# Side chain by side chain: a minibinder for an archaeal HxlR-type protein

A methionine on a helix near the target's N-terminus offers its long, flexible, oily side chain to any approaching binder. It belongs to an archaeal HTH hxlR-type domain-containing protein, paired here with a 93-residue minibinder. All the structures and binding effects that follow come from computation, not measurement.

The target sequence: MRCPLCEIMNVISKKWALLIINAIGNTNSIRFGELKRVLIGINSKVLSDRLKDIEAVGIIRRKSFDEIPPHVEYSLTGNGKSFRKAMIPLMDWFYSHHKQNSKTPCDTAYQIEKWD

The starting binder: SNPDELPPLDIAALMAIFLRGFARGMRKLAEAGQSIKYLEEPAKMFLRFMKEKVKHMGDDPEVKRILREGMEEFLKQSDDPEIARLVEEVLAQ

Predicted complex (target, then binder):
């Protein structure tokens, strides 16, 4: 029996995945280059791989535009919007807990517009 | 620990979100007079996934606390003995 939630959990357990979802959700849509700029420290291969995995589990969609030069944009699906909304309160709790307990080196991927 | 993965506390928080989702779904089905078996089988699969994942998340008691809290509401919704056994196995890791 397949476990779709296990597949989603495997994707979002990877570094950058939650911050990518959050960064996309902070906009109506966003280009690859802008995501890379917002997600300080991510390299292009990791970003590409994460976007592919996140798209495969139905949280984001990719849209190609017929322009010169052509480009692609990413946005949350309806399921992706619901998923991001469900995560915000718990991640706010976790962020507050980290600030309260120590100034540990946080992965910089958690800093950008995380949880709003 | 896997350097590509989130810290164990973050993974435990995500697991707790999923467990609360199962609990809410089971409660809604039970309140509507419907069988919860539709959700018990996927929940068992998720618990087996958690058991394997937790093996590699270290011994932080805060991880265990977060997982236990997420499971408590979930266990109120099901009397399936395999679910109870799987919960014990996850916490014993």
């Amino acid at each position: 029996m397949r476990c779709p939630l296990c597949e989603i959990m495997n994707v979002i357990s990877k570094k950058w995945a939650l911050l990518i979802i959050n960064a996309i959700g902070n906009t109506n849509s966003i280009r690859f280059g802008e995501l890379k700029r917002v997600l300080i420290g991510i390299n292009s291969k990791v970003l590409s791989d994460r976007l592919k995995d996140i798209e495969a589990v139905g949280i984001i969609r990719r849209k190609s535009f017929d322009e010169i030069p052509p480009h692609v944009e990413y946005s949350l699906t309806g399921n992706g919007k619901s998923f991001r909304k469900a995560m915000i309160p718990l991640m706010d709790w976790f962020y507050s807990h980290h600030k309260q307990n120590s100034k540990t080196p946080c992965d910089t991927a958690y800093q950008i517009e995380k949880w709003d | 620990s896997n350097p590509d993965e989130l810290p164990p506390l973050d993974i435990a928080a995500l697991m707790a979100i999923f467990l609360r989702g199962f609990a809410r779904g089971m409660r809604k089905l039970a309140e509507a007079g419907q069988s919860i078996k539709y959700l018990e089988e996927p929940a068992k699969m998720f618990l087996r996934f958690m058991k394997e994942k937790v093996k590699h998340m270290g011994d932080d008691p805060e991880v265990k606390r977060i997982l236990r809290e997420g499971m408590e509401e979930f266990l109120k919704q099901s009397d399936d003995p395999e679910i109870a056994r799987l919960v014990e196995e996850v916490l014993a890791q």

That methionine is the target's M9. In the starting model it is surrounded by the binder's L14, M15 and F18 from helix 1, and F46 and F49 from helix 2. Helix 1 also reaches the target's L90, F94 and Y110, while the binder's N-terminal loop forms backbone hydrogen bonds with the target's S13 and K15. Each trial alters the best design so far, the incumbent, and is compared with it.

## 1. What does E5I do in the N-terminal loop?

With E5I, predicted affinity is lower, and the starting design remains the incumbent. The binder's glutamate only brushes the target's S13, K14 and K15, and the isoleucine variant cannot be placed reliably. An acidic side chain may suit the neighborhood of these lysines better than a branched hydrocarbon does.

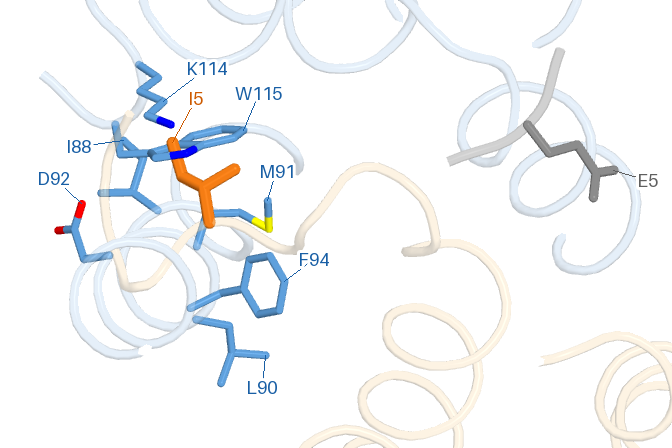
E5I, with the variant laid onto the earlier design's pose, showing the old side chain in gray, the new one in orange and target residues, including L90, M91 and F94, in blue. Each close-up shows one of several predicted models, with close polar atoms joined by dashes; the text follows the consensus of the predictions, so the two can differ.

## 2. How does helix 2 respond to P42Q?

P42Q is predicted to improve binding and is carried forward. The proline has no lasting contact with the target, and the glutamine merely grazes the target's P4. Elsewhere, the binder's D10 gains a hydrogen bond to the target's H98. Proline lacks the backbone NH used in helical hydrogen bonding, so the benefit may come from letting the helix settle differently.

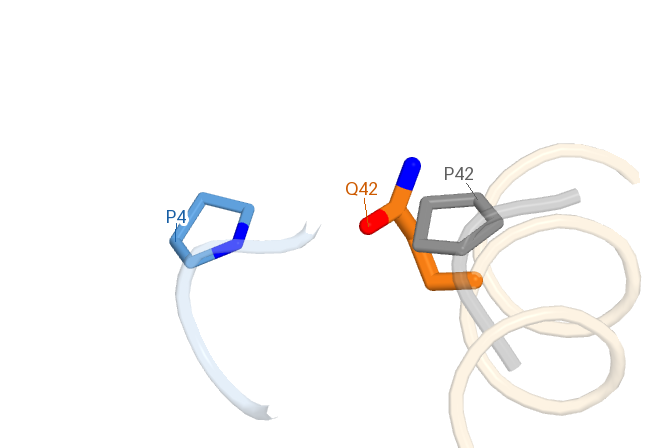
P42Q beside the target's P4.

## 3. What happens when D10Y swaps an acid for a ring?

The modelled interaction gets stronger with D10Y, which joins the incumbent. On helix 1, the aspartate lies against the target's F94 and Y110 and hydrogen-bonds to H98 and Y110. Tyrosine gives up those bonds and rests against W93 and F94. This aromatic patch of the target seems to prefer a broad ring to a small charge that is costly to remove from water.

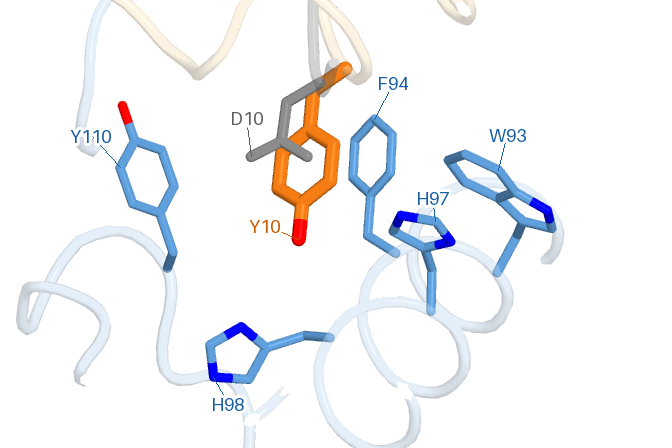
D10Y among the target's W93, F94, H97, H98 and Y110.

## 4. What happens when F49D swaps a ring for an acid?

F49D is computed to be strongly unfavorable and is dropped. The phenylalanine on helix 2 spans the target's C6, M9 and N10, whereas aspartate reaches only C6. The binder's F46 picks up a contact with C6, but that is probably poor compensation for uncovering M9 and bringing a charge near it.

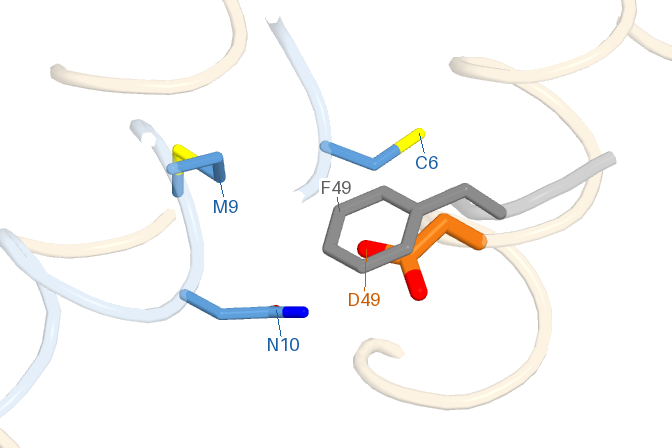
F49D with the target's C6, M9 and N10.

## 5. Does the hydroxyl of F49Y matter?

F49Y leaves predicted affinity about the same, so the incumbent keeps its phenylalanine. Tyrosine preserves the packing against the target's C6, M9 and N10 and adds a hydrogen bond to N10, while the binder's Y10 gains contact with the target's H97. The new bond may do little more than replace one that each partner could make with water.

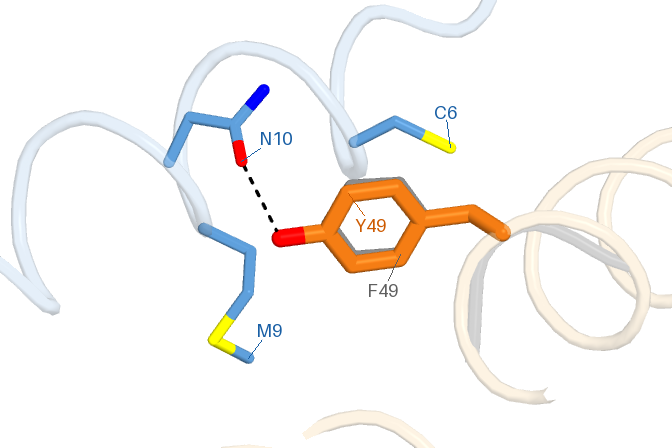
F49Y next to the target's C6, M9 and N10.

## 6. How does A13Y/F46I fare across helices 1 and 2?

The calculation heavily disfavors A13Y/F46I, and neither change is kept. In the incumbent, the binder's A13 sits against the target's F94, and its F46 covers the target's L5 and M9. The variant yields no trustworthy binding geometry. Tyrosine could crowd a space suited to alanine, or isoleucine could cover too little, but the pair does not separate these effects.

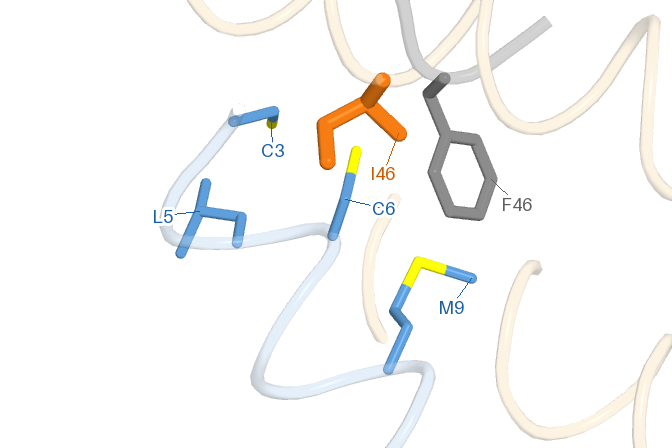
F46I, one change of the pair, with the target's C3, L5, C6 and M9.

## 7. What does L6F do to the loop?

Predicted affinity is much lower with L6F, so leucine stays. The binder's L6 nestles against the target's S13 and Y110, and its backbone hydrogen-bonds to that of S13. The variant's position on the target is uncertain. Phenylalanine is also hydrophobic, but its larger, rigid ring may not fit while the backbones remain paired.

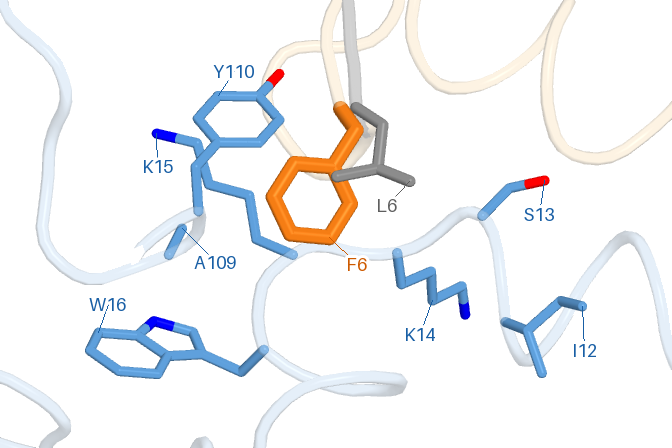
L6F with target residues including S13, K15, W16 and Y110.

## 8. What comes of A13M/F22D on helix 1?

A13M/F22D is predicted to impair binding severely and is set aside. Beforehand, the binder's A13 touches the target's F94, and its F22 touches the target's L5; afterward, no dependable arrangement emerges. Methionine may be too long for its space, and aspartate is a poor partner for leucine. Either change, or both, could be responsible.

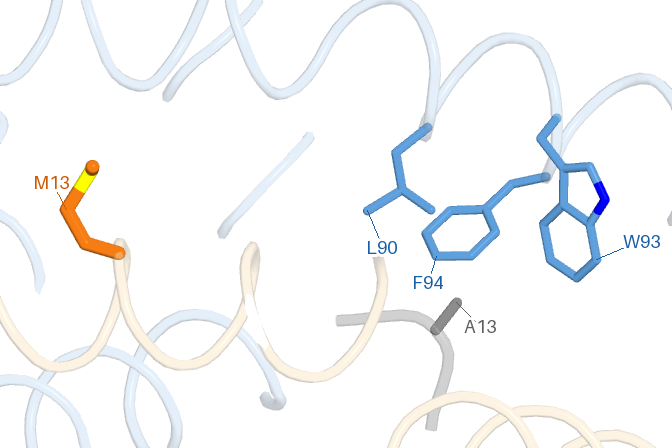
A13M, with the variant laid onto the earlier design's pose, shown with the target's L90, W93 and F94.

## 9. What follows when E5K reverses a charge?

E5K makes the modelled interaction much weaker, and the incumbent stands. The loop's glutamate now rests on the target's S13, whereas lysine only skims S13, K14 and K15. The backbone hydrogen bond from the binder's P3 to the target's K15 also disappears. Repulsion between lysines would fit both changes at this position: removing the negative charge hurts, and reversing it hurts badly.

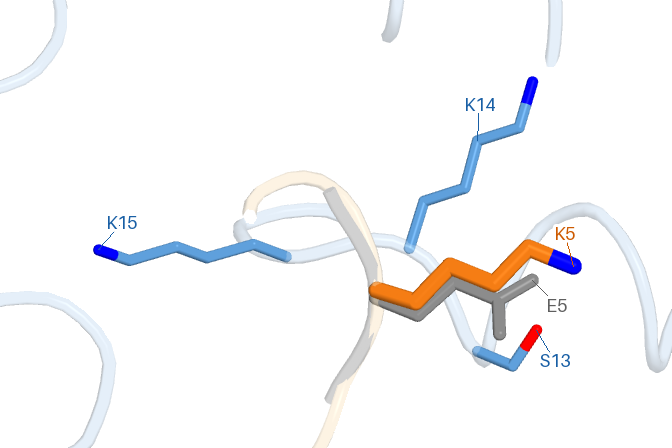
E5K alongside the target's S13, K14 and K15.

## 10. How does L14F/F49S fare, adding one ring and removing another?

L14F/F49S is computed to be highly unfavorable and goes no further. On helix 1, the binder's L14 fits among the target's M9, I12 and L90, while its F49 covers the target's C6, M9 and N10. The variant's contacts are too uncertain to read. Crowding at position 14 and lost coverage at position 49 are both plausible.

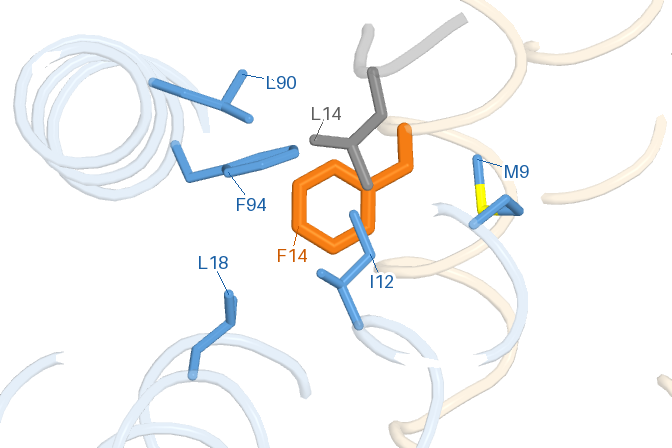
L14F amid the target's M9, I12, L18, L90 and F94.

## 11. What does L9Y/I11M do near the start of helix 1?

Predicted affinity is far lower with L9Y/I11M, and both changes are discarded. Binder position 9 meets the target's W93 and H97 before and after, and position 11 stays against the target's S13. The contacts neither explain the loss nor show which change causes it.

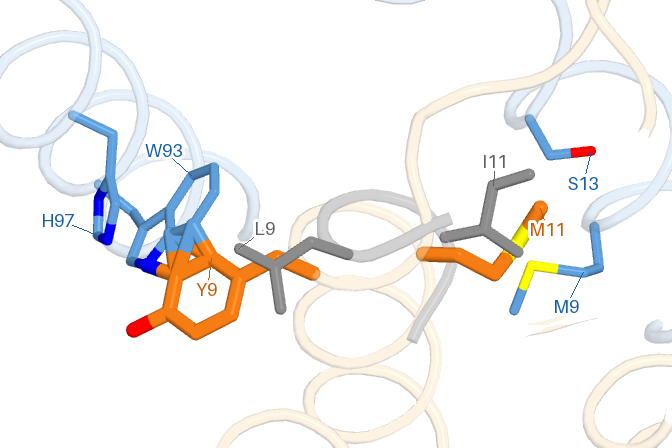
L9Y/I11M with the target's M9, S13, W93 and H97.

## 12. What is the effect of I17A/F49Y?

I17A/F49Y is favored by the calculation and becomes the incumbent. On helix 1, the binder's I17 leans on the target's L90, which alanine hardly reaches. The binder's Y49 again retains the ring's packing and hydrogen-bonds to the target's N10.

Because F49Y alone is neutral in the same background, the gain points to I17A, by itself or in concert with the tyrosine. Reduced contact is no explanation on its own, though a smaller residue might let its neighbors sit more comfortably.

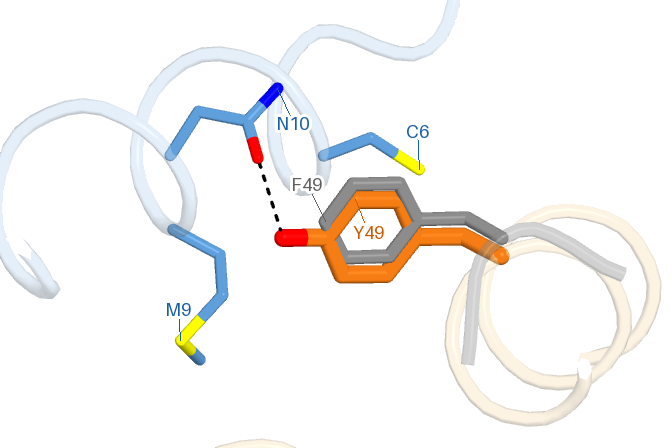
The F49Y change of I17A/F49Y, with the target's C6, M9 and N10.

## 13. How does helix 1 take the added hydroxyl of F18Y?

F18Y is predicted to impair binding and is not adopted. The binder's F18 lies among the target's L5, M9 and I12. Tyrosine hydrogen-bonds to the backbone of L5 and M9 and still touches both, but loses I12. The binder's M15 also parts from the target's M9, and its F46 from the target's L5. Accommodating the hydroxyl apparently costs more in packing than the bonds return.

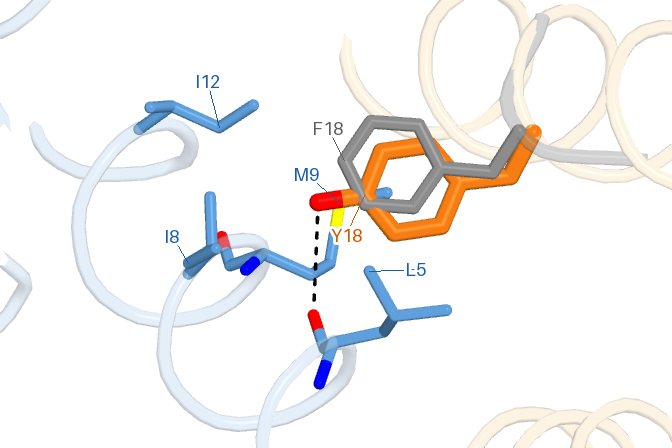
F18Y against the target's L5, I8, M9 and I12.

## 14. What about a larger ring, with F18W?

The modelled interaction gets weaker with F18W, so phenylalanine is retained. Tryptophan keeps the contacts with the target's L5, M9 and I12, yet the binder's F46 again loses L5. Both larger rings seem to disturb a cluster that phenylalanine already fills well.

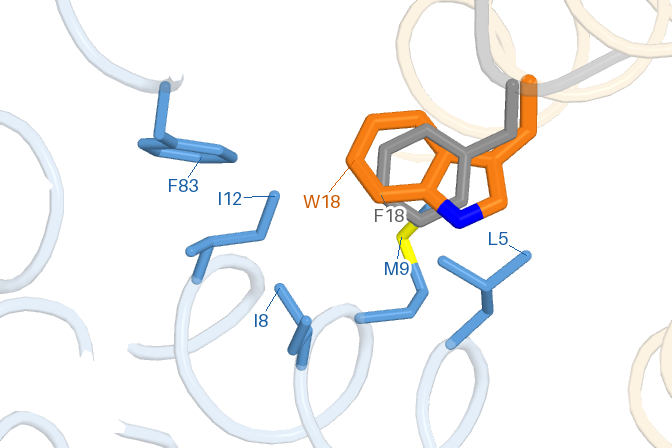
F18W with the target's L5, I8, M9, I12 and F83.

## 15. What does F74V do on helix 3?

F74V is computed to be roughly neutral, and the incumbent is unchanged. Neither phenylalanine nor valine makes a persistent contact with the target from here, which probably explains why losing this ring matters so little.

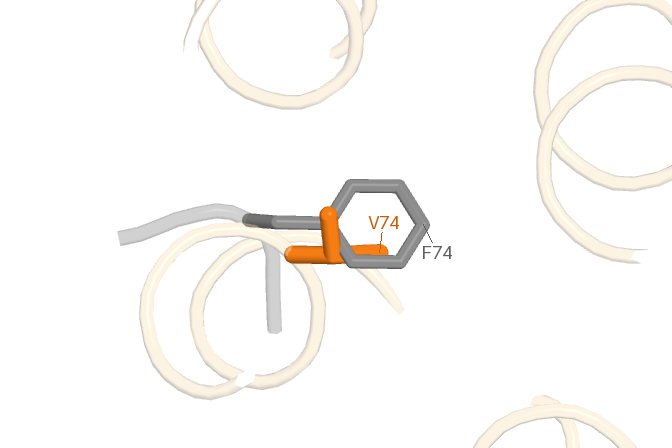
F74V, with no target residue close enough to be drawn.

## 16. How does helix 2 respond to F46S?

F46S is strongly disfavored by the calculation and is left out. The binder's F46 bridges the target's L5 and M9, while serine touches only L5. The binder's M15 loses its contact with M9 as well, suggesting that the ring both covers the methionine and helps hold the surrounding cluster together.

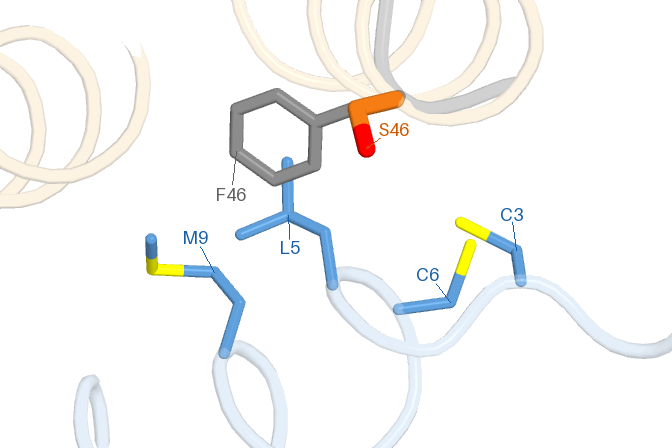
F46S near the target's C3, L5, C6 and M9.

## The best design and what this target wants

The best design carries D10Y/I17A/P42Q/F49Y. Its predicted affinity is much higher than that of the start, and its interface is modelled with confidence.

Its sequence: SNPDELPPLYIAALMAAFLRGFARGMRKLAEAGQSIKYLEEQAKMFLRYMKEKVKHMGDDPEVKRILREGMEEFLKQSDDPEIARLVEEVLAQ

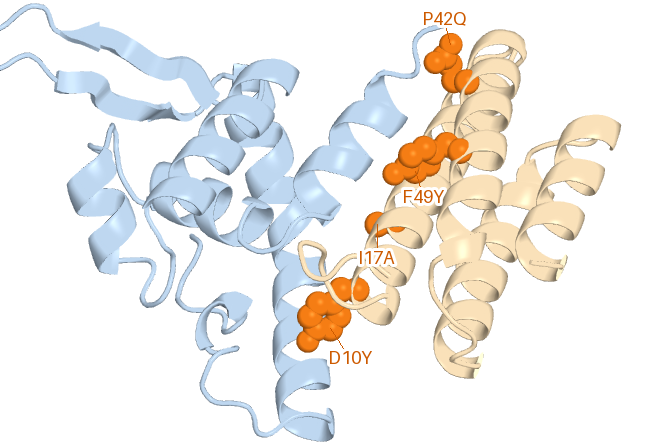
The whole final complex, with the target in pale blue, the binder in pale orange and the side chains of D10Y/I17A/P42Q/F49Y as orange spheres.

The predictions favor a closely fitted hydrophobic cluster around the target's L5, M9 and I12, built from the binder's L14, M15, F18, F22 and F46. Phenylalanine does better than larger rings at position 18 and far better than serine at 46. Binder position 49 suits an aromatic ring, either phenylalanine or tyrosine, across the target's C6, M9 and N10.

At the target's W93 and F94, the calculation prefers tyrosine to aspartate at binder position 10. The best design also keeps L9, I11 and a small A13, though these, like L14 and F22, are varied only in pairs. Glutamine is favored over proline at 42, and alanine at 17 is favored alongside Y49. In the binder's loop, the predictions favor an acidic E5 and a leucine at 6, with the backbone bonded to the target's S13 and K15.

They argue against positive charge beside the target's K14 and K15, small polar residues in place of the rings covering M9, and extra bulk where the fit already looks snug. An added hydrogen bond is no guarantee of higher predicted affinity, least of all when it comes at the expense of packing.